# Shaping a minibinder for a sigma factor domain

The surface this binder covers is mostly helical, with an adjoining stretch of loop and strand. It belongs to a protein containing an RNA polymerase sigma factor 70 region 4 type 2 domain.

Target sequence: MPLDKKRLKRYRGNKSRLKRIDQKITELCSREVEVVSGKVVGSSEDFPYIEVRTSVQMYDPEENDNLNKQIRRKEAERLALWKEVHEVEEYIENIPDPEIKEIFELSFVEGKKQQEIAEQLHIDRSYVSKKINSYLKDSHFSQK

The starting binder has 64 residues and two helices: MSRKIIKRIKEEIRKEIRRIRQLAKQLEQVRGEGSPEGVRIKRQLMRAFRQLIQLMALLKEYRQ

The two are predicted to dock like this:
Amino acid sequence: MPLDKKRLKRYRGNKSRLKRIDQKITELCSREVEVVSGKVVGSSEDFPYIEVRTSVQMYDPEENDNLNKQIRRKEAERLALWKEVHEVEEYIENIPDPEIKEIFELSFVEGKKQQEIAEQLHIDRSYVSKKINSYLKDSHFSQK
Amino acid sequence: MSRKIIKRIKEEIRKEIRRIRQLAKQLEQVRGEGSPEGVRIKRQLMRAFRQLIQLMALLKEYRQ
Repeated sequence: MPLDKKRLKRYRGNKSRLKRIDQKITELCSREVEVVSGKVVGSSEDFPYIEVRTSVQMYDPEENDNLNKQIRRKEAERLALWKEVHEVEEYIENIPDPEIKEIFELSFVEGKKQQEIAEQLHIDRSYVSKKINSYLKDSHFSQK
Repeated sequence: MSRKIIKRIKEEIRKEIRRIRQLAKQLEQVRGEGSPEGVRIKRQLMRAFRQLIQLMALLKEYRQ
């Protein structure tokens, strides 16, 4: 999905939600309710020597299933937010023009209004809006 | 040329590997794996493994 102004505007909220989701998962993981045994093994091409085995003990299967479903849903939401946040950060970091990069950082990372950005950078307010919109439009068409 | 998001995913993978090693160490020091502390550590370890698996899948996605 191409990066657009809506995704940029959601960045600050998504970053805040990512932090809150991490706190919620930590809370869910620290509940003391179940004991069940299981084994887990993992590996990858980049990290081929990762081999860790463990047991998970759970006592009440139905209660444990509900808790685990909650945790897994939060983990999936966390992963989606993580991707959103870091794709925006990569987009802004890769902006080659330092002036445009600073405008994007002030607007979408720091959340400053266009008037505040104009005052800080000593430029017209309309210039801020035009540079944002023009860069987004040009980045879609400058693949040559 | 290299995408910074791939570098960040690899950094997160390394972080999870370190967390798994630390949790495994803590589990060895617990008197009984069935104790409240042992159960908590096992749950945290299982979560760290799931995170690692998700990050590895994500890394594959961005390499295509």

All structures and binding effects here are computed, not measured. Each mutant carries swaps in the binder and is compared with the best design so far, initially the starting sequence.

## Mutant 1

How does binding shift, if at all, with Arg50Trp? It is predicted to shift downward. A bulky aromatic replaces a positive charge on the second helix, but neither version docks convincingly, so contacts cannot explain the drop.

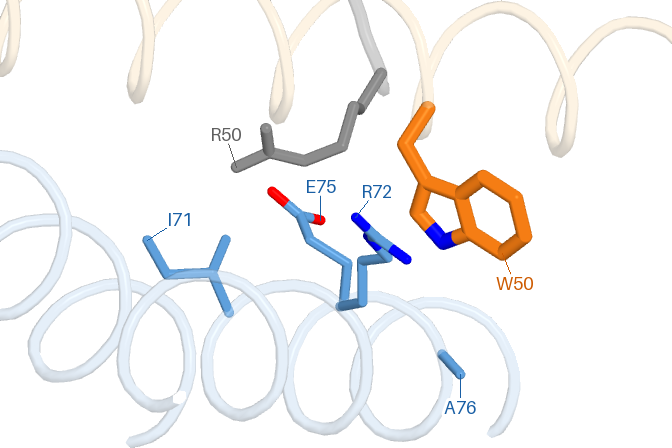
Arg50Trp near target Arg72 and Glu75, with the old side chain gray, the new one orange and target residues blue. Only one of the repeated predictions is pictured each time, with dashes for its possible hydrogen bonds; the discussion ignores those that don't recur across predictions.

## Mutant 2

Will the target be bound less tightly after Ile5Glu + Ile9Val + Arg14Tyr + Leu59Ser? Yes, less tightly, by prediction. Two hydrophobic residues turn polar, which might destabilize the binder, but there is still no reliable pose to interpret.

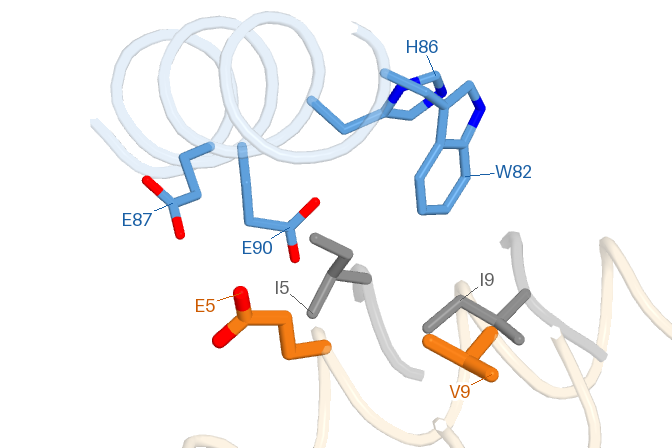
Ile5Glu and Ile9Val near target Trp82, His86, Glu87 and Glu90.

## Mutant 3

Is Ile5His + Glu12Trp + Arg43Val + Arg47Phe likely to strengthen binding? No, it is expected to weaken it. Three charged side chains become hydrophobic, yet the binder's placement remains uncertain. The starting design stays.

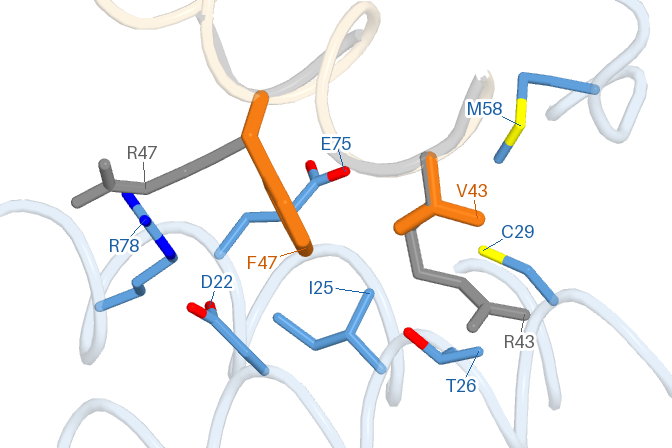
Arg43Val and Arg47Phe near target Ile25, Cys29 and Glu75, with the old binder overlaid on the new pose.

## Mutant 4

Does Leu59Val improve recognition of the target? Yes, predicted recognition improves, and the binder now has a credible pose. Val59, late in the second helix, makes no lasting target contact, so the smaller, branched side chain may act indirectly through the binder's own packing. This becomes the best design so far.

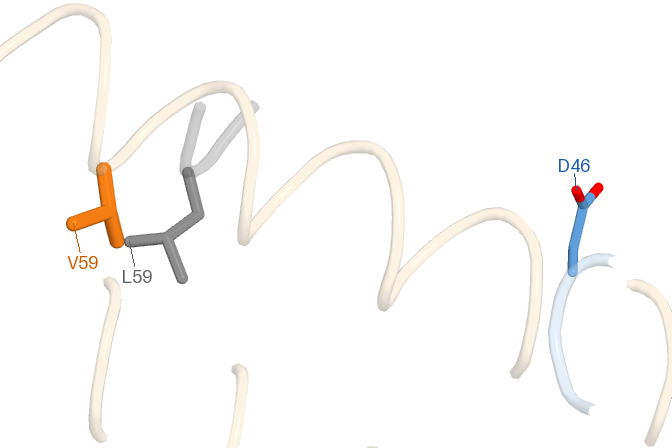
Leu59Val, shown with target Asp46.

## Mutant 5

Which way does binding move with Arg8His + Val39Met + Ile53Val? Sharply downward, the prediction says. Binder Arg8 had rested against target Trp82 and His86 and formed salt bridges with Glu89 and Glu93, while binder Val39 touched target Tyr59. Binder Ile53 had no stable contact. The pose becomes unreliable, and no single swap can be blamed.

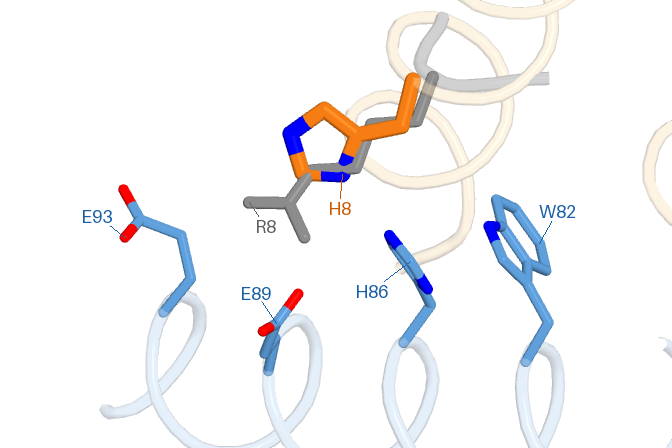
Arg8His near target Trp82, His86, Glu89 and Glu93.

## Mutant 6

Is the target held less tightly after Ser2Asp + Arg8Lys + Gly32Pro? Yes, modelled binding weakens, and docking becomes uncertain. Lysine keeps the charge at binder position 8, but Asp2 puts an acid where serine grazed target Glu90 and Asn94. Proline also constrains a binder loop that had no steady contact. Any of these could contribute.

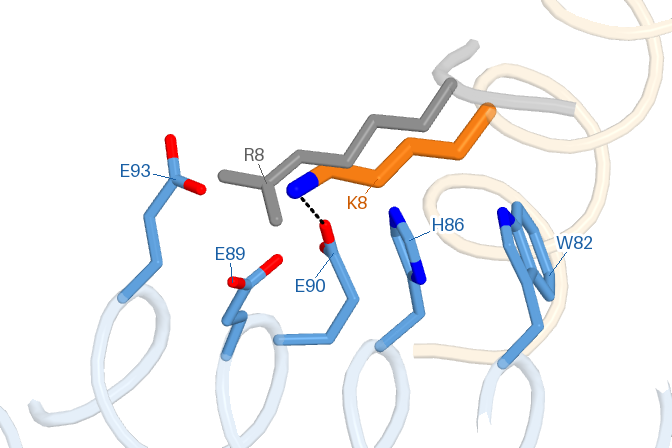
Arg8Lys near target His86, Glu89 and Glu93.

## Mutant 7

Is Met1Ser + Lys4Leu + Arg47Tyr likely to strengthen binding? Yes, the predicted gain is large. Binder Lys4 only brushed target Glu90 and Glu93, whereas leucine lies against both and hydrogen-bonds to Glu90 through its backbone. Binder Ser1 lightly touches the target.

Binder Tyr47 keeps arginine's packing against target Ile25 and Cys29. It trades a salt bridge with target Glu75 for packing and removes a positive charge near target Arg78, plausibly a better match for this partly hydrophobic patch.

The pose also shifts, adding a hydrogen bond from the backbone of binder Arg3 to target Glu90, among other contacts. The swaps share the credit, and all three carry forward.

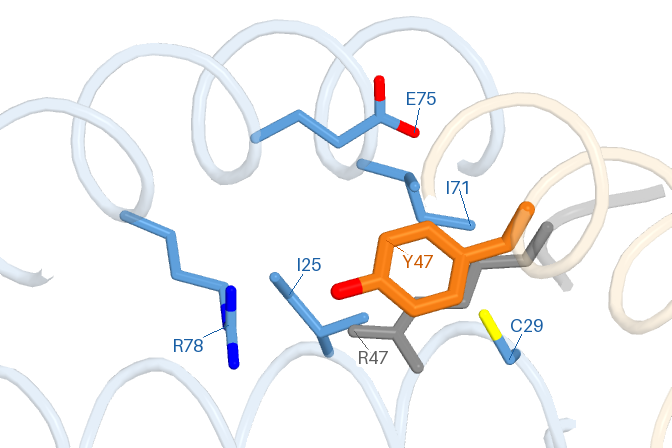
Arg47Tyr among target Ile25, Cys29, Glu75 and Arg78.

## Mutant 8

Does Arg50Gln improve recognition? No, computed recognition worsens greatly. Binder Arg50 had packed against target Arg72 and Glu75, forming a salt bridge with the latter. With shorter, neutral glutamine, no dependable pose remains. This lone swap suggests that the bridge and packing outweigh any repulsion from target Arg72.

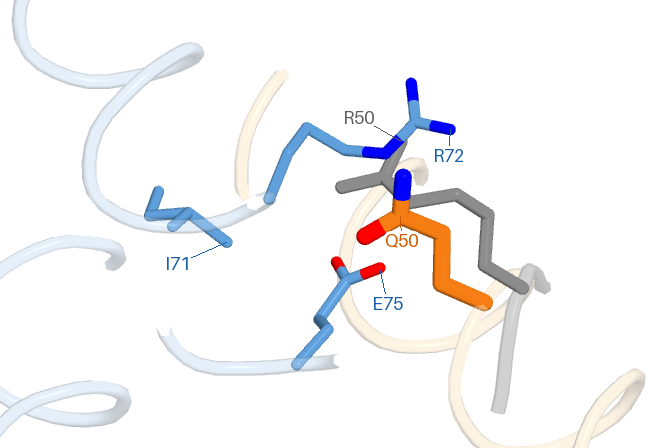
Arg50Gln near target Arg72 and Glu75, overlaid on the earlier design's pose.

## Mutant 9

What happens to binding with Leu4Tyr + Arg8His + Tyr47Glu? It falls steeply in the prediction, and the binder no longer docks clearly. Glu47 would put an acid beside target Glu75, where tyrosine had packed. Binder Leu4's contacts and Arg8's bridge to target Glu89 are also at stake, so the cause is unresolved.

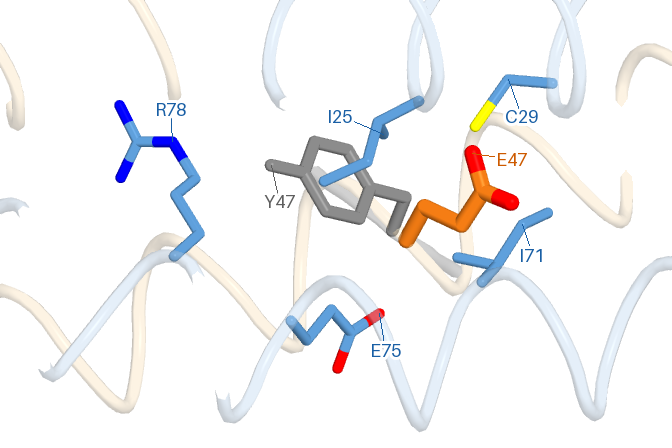
Tyr47Glu near target Ile25, Cys29 and Glu75, overlaid on the earlier design's pose.

## Mutant 10

Will the target be bound less tightly after Arg8Gln + Gln22Lys + Pro36Arg + Lys60Ile? No, more tightly, by prediction. Binder Gln8 still touches target His86 but gives up the bridge to Glu89, which therefore seems dispensable. Binder Arg36 meets target Glu32 and Val35, as proline did, while Lys22 and Ile60 make no steady contact.

Elsewhere, binder Glu12 gains packing and a hydrogen bond with target Trp82, and binder Leu4 reaches target Glu89. These may outweigh a lost hydrogen bond from binder Arg43 to the backbone of target Leu28. All four swaps join the best design so far.

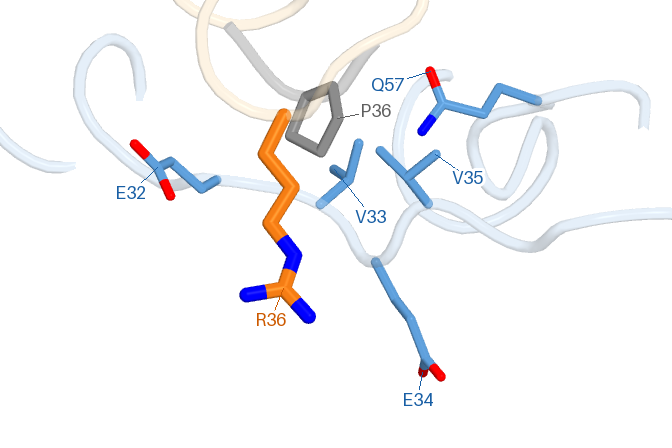
Pro36Arg beside target Glu32 and Val35.

## Mutant 11

Is Ile9Val + Gly38Trp + Val39Ala likely to strengthen binding? No, it is predicted to be about neutral. The smaller binder Val9 and Ala39 still reach target Trp82 and Tyr59, respectively. Binder Trp38 adds packing against target Tyr59, but the extra contact brings no net gain, and the swaps are dropped.

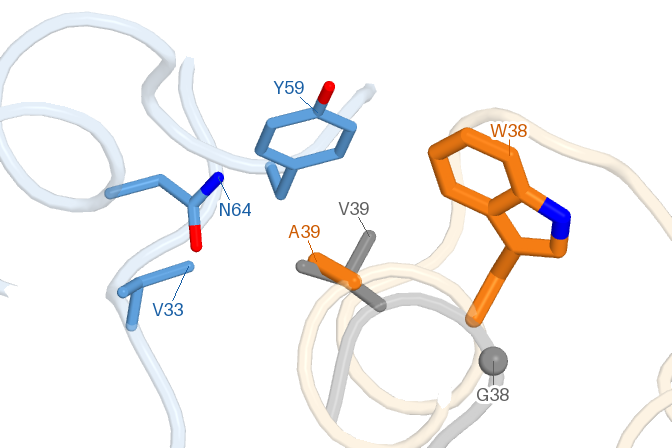
Val39Ala and Gly38Trp near target Val33, Tyr59 and Asn64.

## Mutant 12

Does Arg3Lys + Gln8Thr + Val39Ala + Gln54Thr improve recognition? No, modelled recognition is essentially unaffected. Binder Lys3 keeps the hydrogen bond to target Glu90, as expected for one made by the backbone. Binder Thr8, Ala39 and Thr54 still touch target His86, Tyr59 and Leu79, respectively, suggesting that shorter side chains suffice. None is retained.

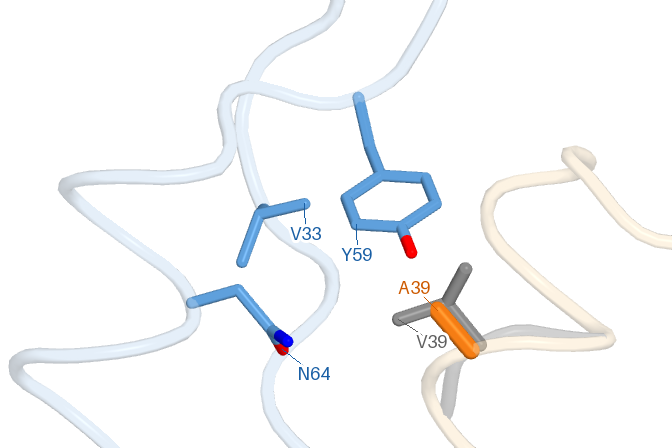
Val39Ala near target Val33, Tyr59 and Asn64.

## Mutant 13

How does binding shift with Arg36Ile + Tyr47His + Gln54Trp? The computed shift is downward. Binder Ile36 keeps target Glu32 but exchanges Val35 for Gln57. Binder His47 retains tyrosine's partners and adds a hydrogen bond to target Glu75, while binder Trp54 still meets target Leu79. These contacts do not explain the decline.

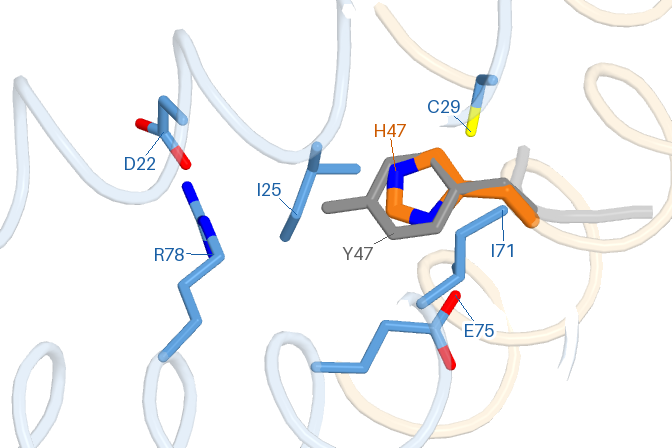
Tyr47His among target Ile25, Cys29, Glu75 and Arg78.

## Mutant 14

Is the target held less tightly after Ser2Asn + Val39Ala + Leu55Asn? No, about equally tightly, by prediction. Binder Asn2 still grazes target Glu90, Ala39 stays against target Tyr59, and Asn55, like leucine, has no stable contact. Binder Glu12 loses target Trp82, perhaps offset by binder Arg43 reaching target Leu67 and Asn68. The best design so far stands.

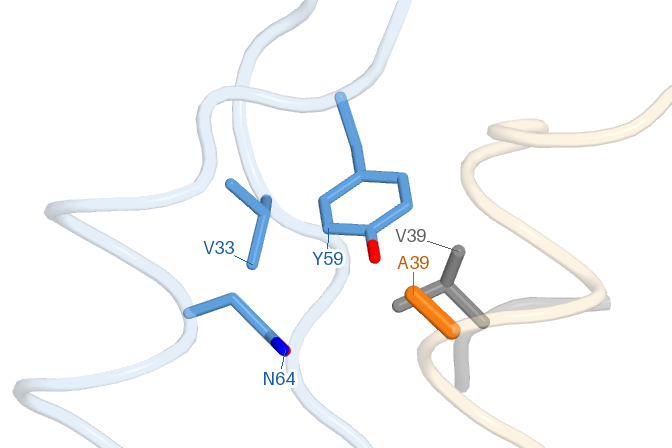
Val39Ala beside target Tyr59, with Val33 and Asn64.

## Mutant 15

Is Ser1Tyr + Glu12Thr + Leu58Trp likely to strengthen binding? No, it is expected to weaken it severely, leaving no trustworthy pose. Binder Ser1 had only skimmed the target, but Glu12 hydrogen-bonded to target Trp82, and Leu58 packed against target Leu79 and Trp82. Shortening one neighbor of that tryptophan while enlarging another may spoil the fit.

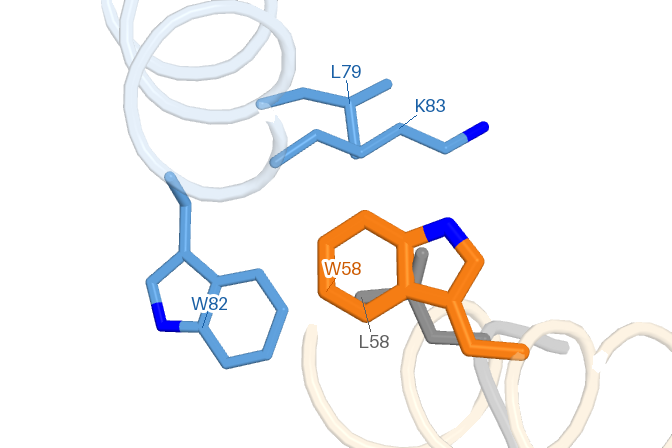
Leu58Trp near target Leu79, Trp82 and Lys83.

## Mutant 16

Does Arg36Tyr + Val39Leu + Arg40Asn + Arg50Asn improve recognition? No, predicted recognition is far worse. Binder Tyr36 gains packing and hydrogen bonds with target Val33 and Tyr59, and binder Leu39 keeps valine's contact. However, binder Asn40 and Asn50 hardly reach the target, losing the arginines' salt bridges to target Glu32 and Glu75. Those losses probably dominate, consistent with Arg50Gln.

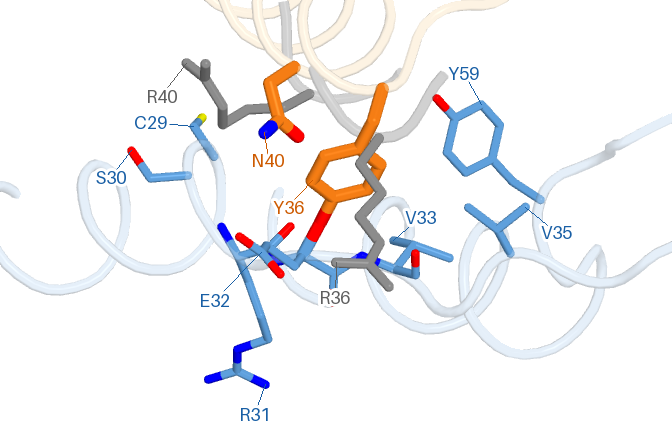
Arg36Tyr and Arg40Asn near target Ser30, Glu32, Val33 and Tyr59.

## What this target wants

Mutant 10 is the overall best, with far better predicted binding than the start and a confidently modelled interface. It carries Met1Ser + Lys4Leu + Arg8Gln + Gln22Lys + Pro36Arg + Arg47Tyr + Leu59Val + Lys60Ile.

Final sequence: SSRLIIKQIKEEIRKEIRRIRKLAKQLEQVRGEGSREGVRIKRQLMYAFRQLIQLMALVIEYRQ

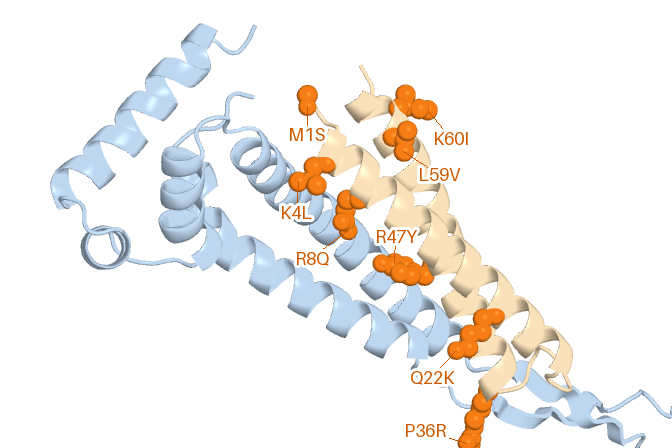
The final complex, with the target pale blue, the binder pale orange and side chains changed from the start as orange spheres.

On the binder's first helix, the predictions favor backbone hydrogen bonds from positions 3 to 5 to target Glu90, with hydrophobic Leu4 and Ile5 packing alongside. Binder Ile9 and Glu12 meet target Trp82, and a neutral polar residue suffices at binder position 8.

On the second helix, they favor long, positive side chains at 50, facing target Glu75, and, less certainly, at 40, facing target Glu32. Binder Arg43 hydrogen-bonds to the target backbone, aromatic Tyr47 covers target Ile25 and Cys29, and Leu58 fits against target Leu79 and Trp82. Binder position 39 tolerates alanine, and valine is preferred to leucine at 59 despite making no steady contact.

The clearest thing to avoid is replacing binder Arg50. An acid at binder position 47 or tryptophan at 58 also looks risky, though each appears only alongside other swaps. Extra contacts alone do not ensure better predicted binding.